User: The target is a PH domain-containing protein from Neognathae: MEKKTILEELLLKKSQQKKKISPINYKKRLFVLTKANLSYYEYDKGKKGSKRGSIEIEKIRCVETVNLEESTPPARQYPFQIVYKGGLLYVYATSEESRERWLAALHKGNTIPLCTKIFK
The starting antibody Fv is: VH: QITLKESGPTLVKPTQTLTLTCTFSGFSLNKFGLYVSWIRQPPGKALEWLASINHKGRTSNNPSLKSRLTVTKDTSKNQVVLTMTNMDPVDTATYYCARLVQLELFSYGMDVWGQGTLVTVSS VL: DIQMTQSPSSLSTSVGDRVTITCRASQGIIDNLAWYQQKPGKAPKLLIYAANSLQSGVASRFSGSGSGTDFTFTISSLQPEDVATYFCQQQSRYPFTFGQGTKLEIK

Predicted structure:
Amino acid sequence: MEKKTILEELLLKKSQQKKKISPINYKKRLFVLTKANLSYYEYDKGKKGSKRGSIEIEKIRCVETVNLEESTPPARQYPFQIVYKGGLLYVYATSEESRERWLAALHKGNTIPLCTKIFK
Amino acid sequence: QITLKESGPTLVKPTQTLTLTCTFSGFSLNKFGLYVSWIRQPPGKALEWLASINHKGRTSNNPSLKSRLTVTKDTSKNQVVLTMTNMDPVDTATYYCARLVQLELFSYGMDVWGQGTLVTVSS
Amino acid sequence: DIQMTQSPSSLSTSVGDRVTITCRASQGIIDNLAWYQQKPGKAPKLLIYAANSLQSGVASRFSGSGSGTDFTFTISSLQPEDVATYFCQQQSRYPFTFGQGTKLEIK
Repeated sequence: MEKKTILEELLLKKSQQKKKISPINYKKRLFVLTKANLSYYEYDKGKKGSKRGSIEIEKIRCVETVNLEESTPPARQYPFQIVYKGGLLYVYATSEESRERWLAALHKGNTIPLCTKIFK
Repeated sequence: QITLKESGPTLVKPTQTLTLTCTFSGFSLNKFGLYVSWIRQPPGKALEWLASINHKGRTSNNPSLKSRLTVTKDTSKNQVVLTMTNMDPVDTATYYCARLVQLELFSYGMDVWGQGTLVTVSS
Repeated sequence: DIQMTQSPSSLSTSVGDRVTITCRASQGIIDNLAWYQQKPGKAPKLLIYAANSLQSGVASRFSGSGSGTDFTFTISSLQPEDVATYFCQQQSRYPFTFGQGTKLEIK
């Protein structure tokens, strides 16, 4: 029973901000979802690079779409977030269809619930 | 072949409203990853982005011009319309429309521009 | 707003020379930078997108590099038809902003 890839797509990842005054960074990352892990890798011009992180599915607490901020440019139109033990991944899908695939894969495929704490 | 062309008045008086139409061919504004943008260039000065409109009609406006700008589209005519209120001589510029397109995932470019139309604001 | 500062403002050099123009963003923009060529009386033409990707139909003597805040545009061997003003543009955040331009001339 090898780790079969459920979904593999390029997402734009928002770097964690310490304070509101810190510069916000965004990184293109190849995200790979299996039954056991959500991993993400460096990605440059079609080439998968080194692994930058991996989160065990068991540690993911919830997933949800998030509202767009005003003045959001074209590359950041489809955000969603993944809350896990130890942090938060804030990412952008390439399209609405891509975002729905990720939410379906995480929510239905891995039984990860919606984030009720963040819906306020 | 993809083309865009700006049309409208070339002379307006201060306080008047400018209406410019961008008519394009060779594509339709009907799917994600496509925008039409308005950009202006005062004589001898830098380009300034004004606004963009996407396939669903959602717009983003330069906040320095915020309530003065309205951008609408007419998909059946392949047209996008810029309306700019309360014109002032400092708004004298060449006005361009351009296609903004996703050229790679998460990367955009204004790959085709109209020829531009000079709008002079003077009494 | 993200300010884009180009250097130099103008440049005069010879056919065949290597030309380098720099662009600096006031905040990190990843690779969300485009380079445009504008000839007198004409609209801008897209040359480079995503900092280093050559637009279809653009000559291979044009190239771009950089990420974050510091970017470079290069013409490897200047040709007579390259006389123009060159602009960088960031697309990381609205409002999109352009550099002030670099006017390139041949001696």
Where do they meet?

Reply: The site spans target strand residues Leu10 to Leu12, Tyr26, Lys28 and Tyr92, and loops including Ser71 to Gln77 and Ala93 to Ser95. H: and L: mark the antibody's heavy and light chains, target residues have no prefix, and each chain is numbered sequentially. All structures and outcomes here are computed, not measured.

User: What happens with H:Arg58→Glu plus H:Phe106→Met?

Reply: H:Arg58 hydrogen-bonds to Gln77, while H:Phe106 nestles among Leu10 to Leu12, Ala75 and Tyr92 to Thr94. The mutant is a far poorer predicted binder than the start, our initial reference. It has no reliable modelled pose, and neither substitution can be blamed alone.

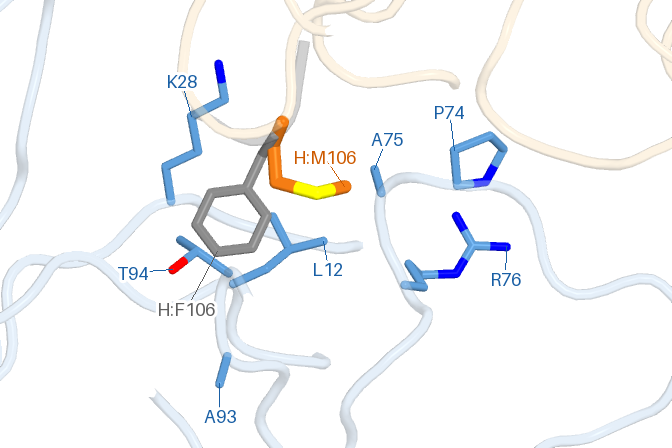
H:Phe106→Met is overlaid on the reference pose near Leu12 and Ala75, with the old side chain gray, the new orange and target residues blue. The close-ups each come from a single predicted structure, whose polar contacts are dashed; some don't hold up in repeat predictions, and the text doesn't count them.

User: And H:Phe106→Tyr with L:Tyr94→Asn?

Reply: The phenylalanine occupies that largely hydrophobic patch, and L:Tyr94 lies along Ser71 to Pro74. This pair is expected to hurt. Its placement is uncertain, though disturbing two aromatic contacts is a plausible cause.

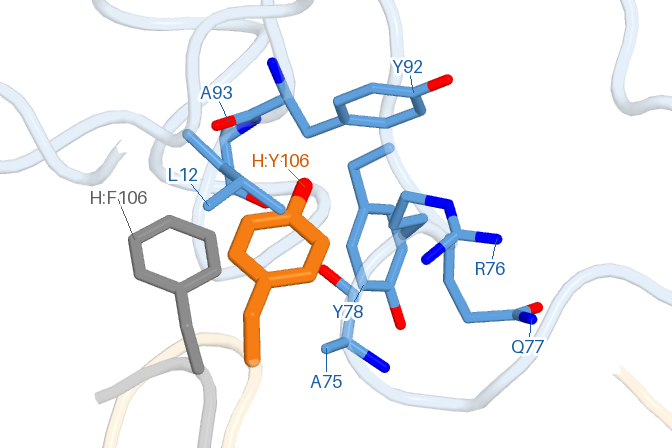
H:Phe106→Tyr is superimposed on the reference pose beside Leu12, Ala75 and Tyr92.

User: What about H:Leu105→Pro?

Reply: This CDR-H3 leucine rests against Leu10 and Thr94. The mutant is far superior by the score and becomes the reference. Proline keeps only the Leu10 contact, but neighbouring H:Phe106 now reaches Lys28. Proline's restricted backbone may hold the loop in a suitable shape.

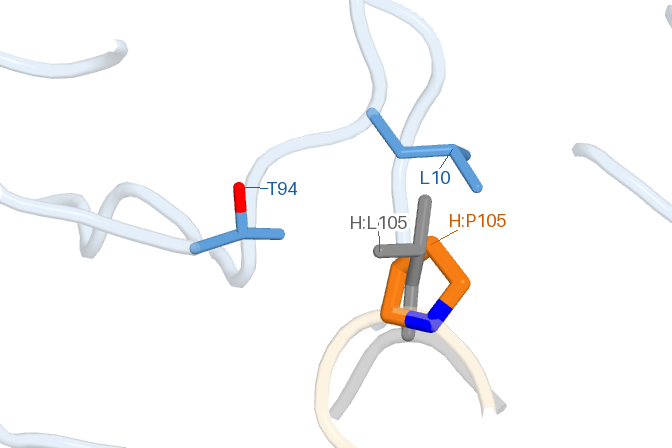
H:Leu105→Pro appears with Leu10 and Thr94.

User: How does H:Tyr35→Arg fare?

Reply: The CDR-H1 tyrosine leans on Pro74. Replacing it is expected to reduce affinity. Arginine still touches Pro74 and adds a hydrogen bond to Gln77, but an aromatic face probably suits the proline ring better.

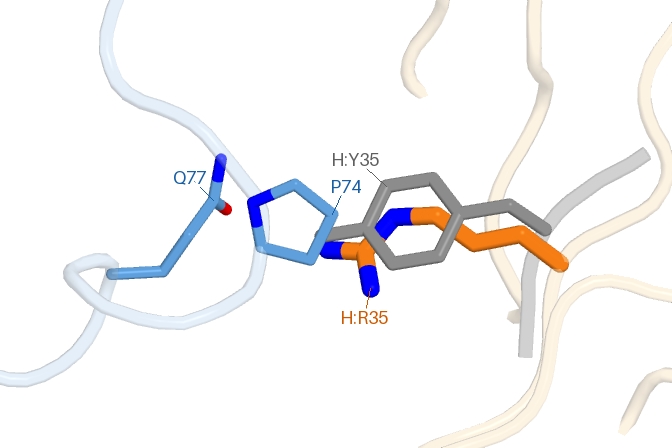
H:Tyr35→Arg is shown beside Pro74 and Gln77.

User: What of H:Tyr108→Val with L:Ser92→Gln?

Reply: H:Tyr108 covers Pro74 and Ala75, and the backbone of L:Ser92 hydrogen-bonds to Arg76. By the score, the mutant is inferior. Glutamine preserves the backbone bond, while the smaller valine loses Ala75. That loss may outweigh new contacts elsewhere with Tyr78 and Glu69, although the substitutions' effects cannot be separated.

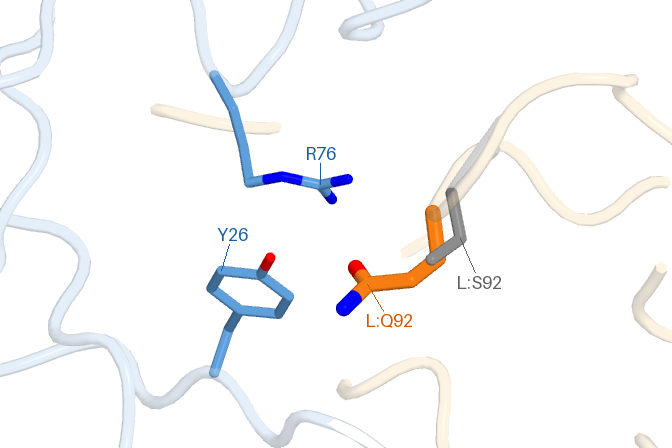
L:Ser92→Gln is drawn with Tyr26 and Arg76.

User: And H:Phe106→Tyr alone?

Reply: The phenylalanine contacts its hydrophobic patch plus Lys28. Tyrosine is expected to reduce affinity sharply, and no dependable pose emerges. The added hydroxyl may be hard to accommodate there.

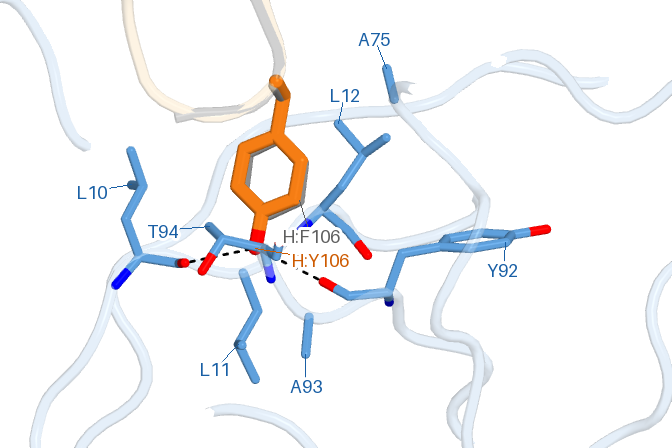
H:Phe106→Tyr appears among Leu10, Leu12, Ala75 and Tyr92.

User: What do H:Ser107→Arg and H:Tyr108→His do together?

Reply: The serine hydrogen-bonds to Lys28, and the tyrosine meets Pro74 and Ala75. The result is a much poorer predicted binder. Histidine keeps both contacts, but arginine only grazes Leu12, and Lys28 loses both that hydrogen bond and its salt bridge to L:Asp31. A bulky positive residue likely unsettles the lysine.

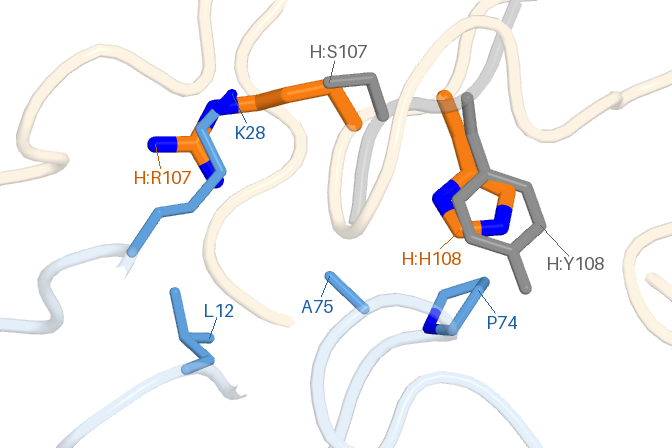
H:Ser107→Arg and H:Tyr108→His are shown with Leu12, Lys28, Pro74 and Ala75.

User: How about H:Phe106→Val with H:Ser107→Gly?

Reply: The original pair holds the hydrophobic patch and Lys28. These substitutions are expected to hurt badly. No trustworthy pose shows why, but valine has less reach, and glycine lacks serine's hydroxyl and may loosen the loop.

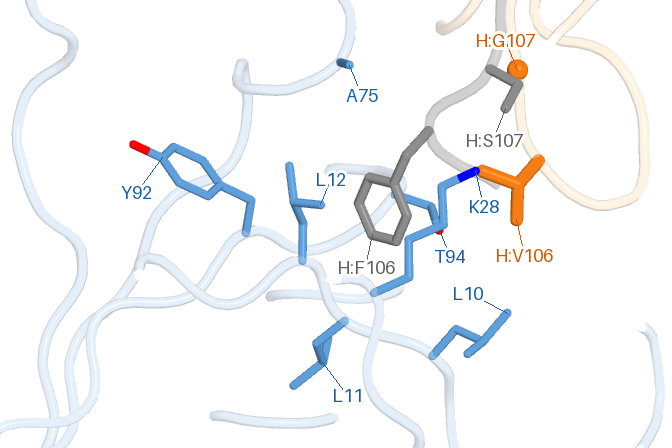
H:Phe106→Val and H:Ser107→Gly are overlaid on the reference pose near Leu12, Lys28 and Tyr92.

User: What follows from H:Pro105→Leu plus L:Ser92→Phe?

Reply: Proline touches Leu10, and the serine's backbone bonds to Arg76. The mutant is about level by the score, so the reference stays. Leucine regains Thr94 and bonds through its backbone to Lys28, which loses H:Ser107 and L:Asp31. L:Phe92 keeps the Arg76 bond and adds packing against Tyr26. Since this mutant differs from the start only by L:Phe92, that ring seems to offset losing proline.

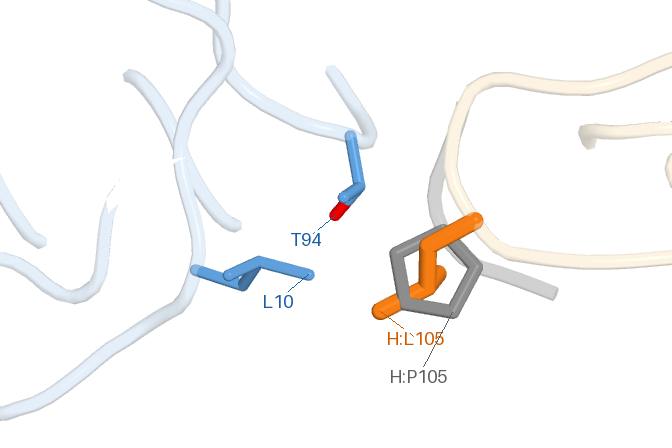
H:Pro105→Leu is drawn beside Leu10 and Thr94.

User: And L:Asn32→Phe with L:Arg93→Asp?

Reply: L:Asn32 has no persistent target contact, and L:Arg93 merely brushes Ile24, Tyr26 and Arg76. The pair is expected to enhance affinity, and both enter the reference. L:Phe32 meets Leu12, Lys28 and Ala75, while L:Asp93 forms a salt bridge with Arg76. H:Phe106 gives up Lys28, and H:Tyr108 loses Ala75. Added packing, complementary charge or both could explain the gain.

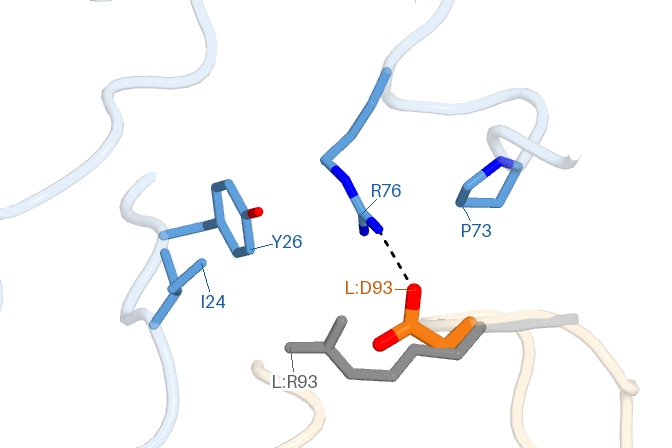
L:Arg93→Asp appears with Ile24, Tyr26, Pro73 and Arg76.

User: What does L:Tyr94→Ala do?

Reply: This CDR-L3 tyrosine stretches across Ser71, Thr72, Pro73 and Pro74. The mutant is far inferior by the score. Alanine scarcely reaches Ser71, and L:Phe96 shifts from Pro74 to Pro73. A new backbone hydrogen bond from H:Asn61 to Ser71 apparently cannot replace the ring's broad contact.

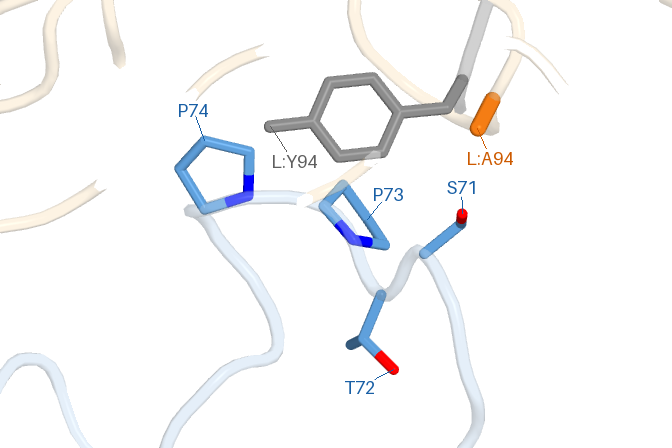
L:Tyr94→Ala is shown along Ser71 to Pro74.

User: And L:Asp93→Glu?

Reply: The aspartate pairs with Arg76. Predicted binding is essentially unchanged, so aspartate stays. Glutamate keeps the salt bridge, and another appears between H:Lys66 and Glu70. Charge seems to matter more than length here.

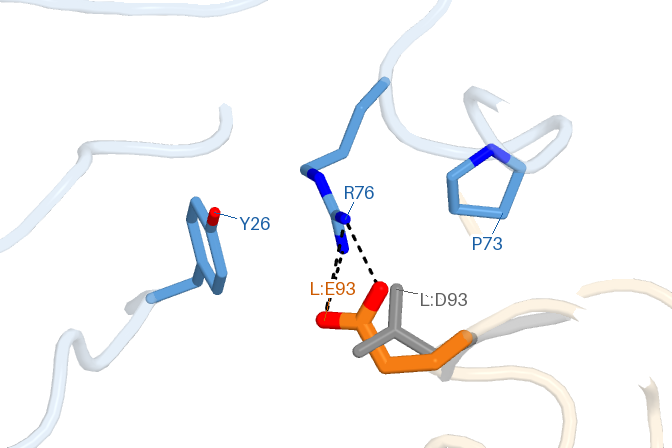
L:Asp93→Glu is drawn near Tyr26, Pro73 and Arg76.

User: How does H:Phe106→Tyr fare in the present reference?

Reply: Phenylalanine still sits among the three leucines, Ala75 and Tyr92 to Thr94. Tyrosine gives a poorer predicted binder. It retains those contacts and hydrogen-bonds to the backbones of Leu10, Tyr92 and Thr94, but H:Pro105 loses Leu10. Burying the hydroxyl may cost more than those bonds repay.

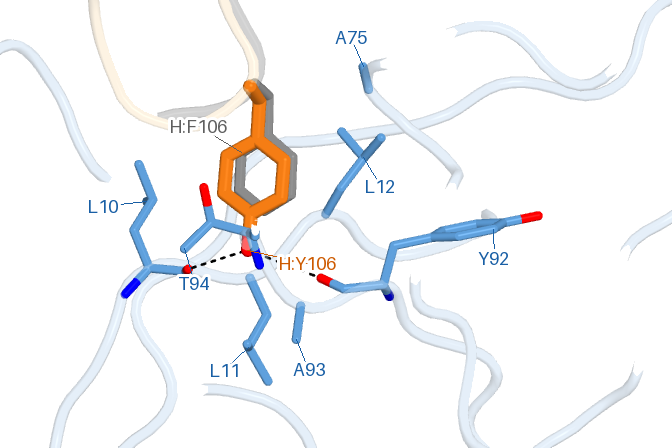
H:Phe106→Tyr is shown with Leu10, Tyr92 and Thr94.

User: What about H:Phe32→Ser with L:Ser92→Phe?

Reply: H:Phe32 rests on Ser95, and L:Ser92 makes its backbone bond to Arg76. Together they are expected to help, giving a new reference. H:Ser32 hydrogen-bonds to Tyr78, L:Phe92 adds Tyr26 while keeping the backbone bond, and H:Phe106 regains Lys28. The earlier L:Phe92 mutant suggests the ring contributes, but serine's share is unknown.

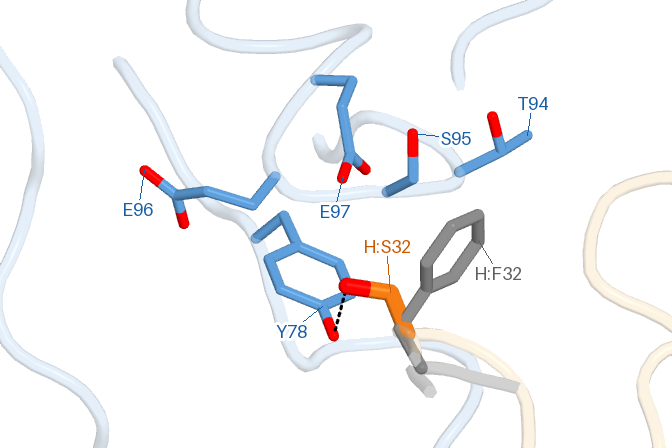
H:Phe32→Ser appears near Tyr78 and Ser95.

User: Which design ranks highest overall?

Reply: It carries H:Phe32→Ser, H:Leu105→Pro, L:Asn32→Phe, L:Ser92→Phe and L:Arg93→Asp, and is a far better predicted binder than the start, with a confidently modelled interface. Its sequence is: VH: QITLKESGPTLVKPTQTLTLTCTFSGFSLNKSGLYVSWIRQPPGKALEWLASINHKGRTSNNPSLKSRLTVTKDTSKNQVVLTMTNMDPVDTATYYCARLVQLEPFSYGMDVWGQGTLVTVSS VL: DIQMTQSPSSLSTSVGDRVTITCRASQGIIDFLAWYQQKPGKAPKLLIYAANSLQSGVASRFSGSGSGTDFTFTISSLQPEDVATYFCQQQFDYPFTFGQGTKLEIK

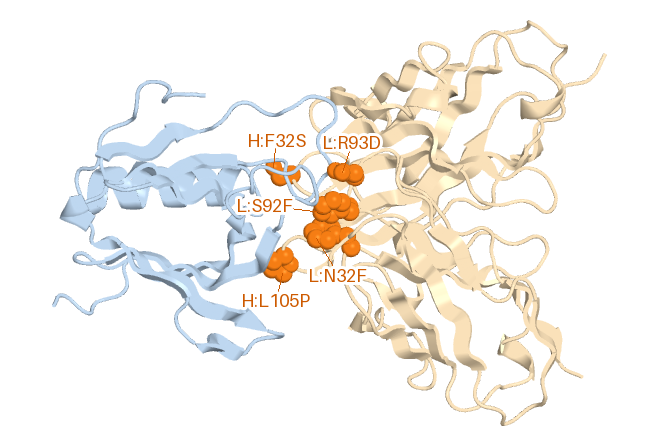
The final complex shows the target in pale blue, the binder in pale orange and side chains differing from the start as orange spheres.

User: What does this target want from a binder?

Reply: The predictions favor H:Phe106 in the hydrophobic patch, with rigid H:Pro105 beside it, and aromatic rings against the Pro74 loop, particularly L:Tyr94 and H:Tyr35. They also favor L:Phe92 against Tyr26. With evidence only from paired substitutions, they lean toward an acid at L:93 facing Arg76, aromatic L:Phe32 and H:Tyr108, small polar H:Ser32, and H:Ser107 joining L:Asp31 at Lys28.

They disfavor replacing H:Phe106, even with tyrosine, trimming L:Tyr94, putting arginine at H:35 and, probably, crowding Lys28 with positive charge. Extra hydrogen bonds are not expected to compensate for disturbing a well-fitted ring.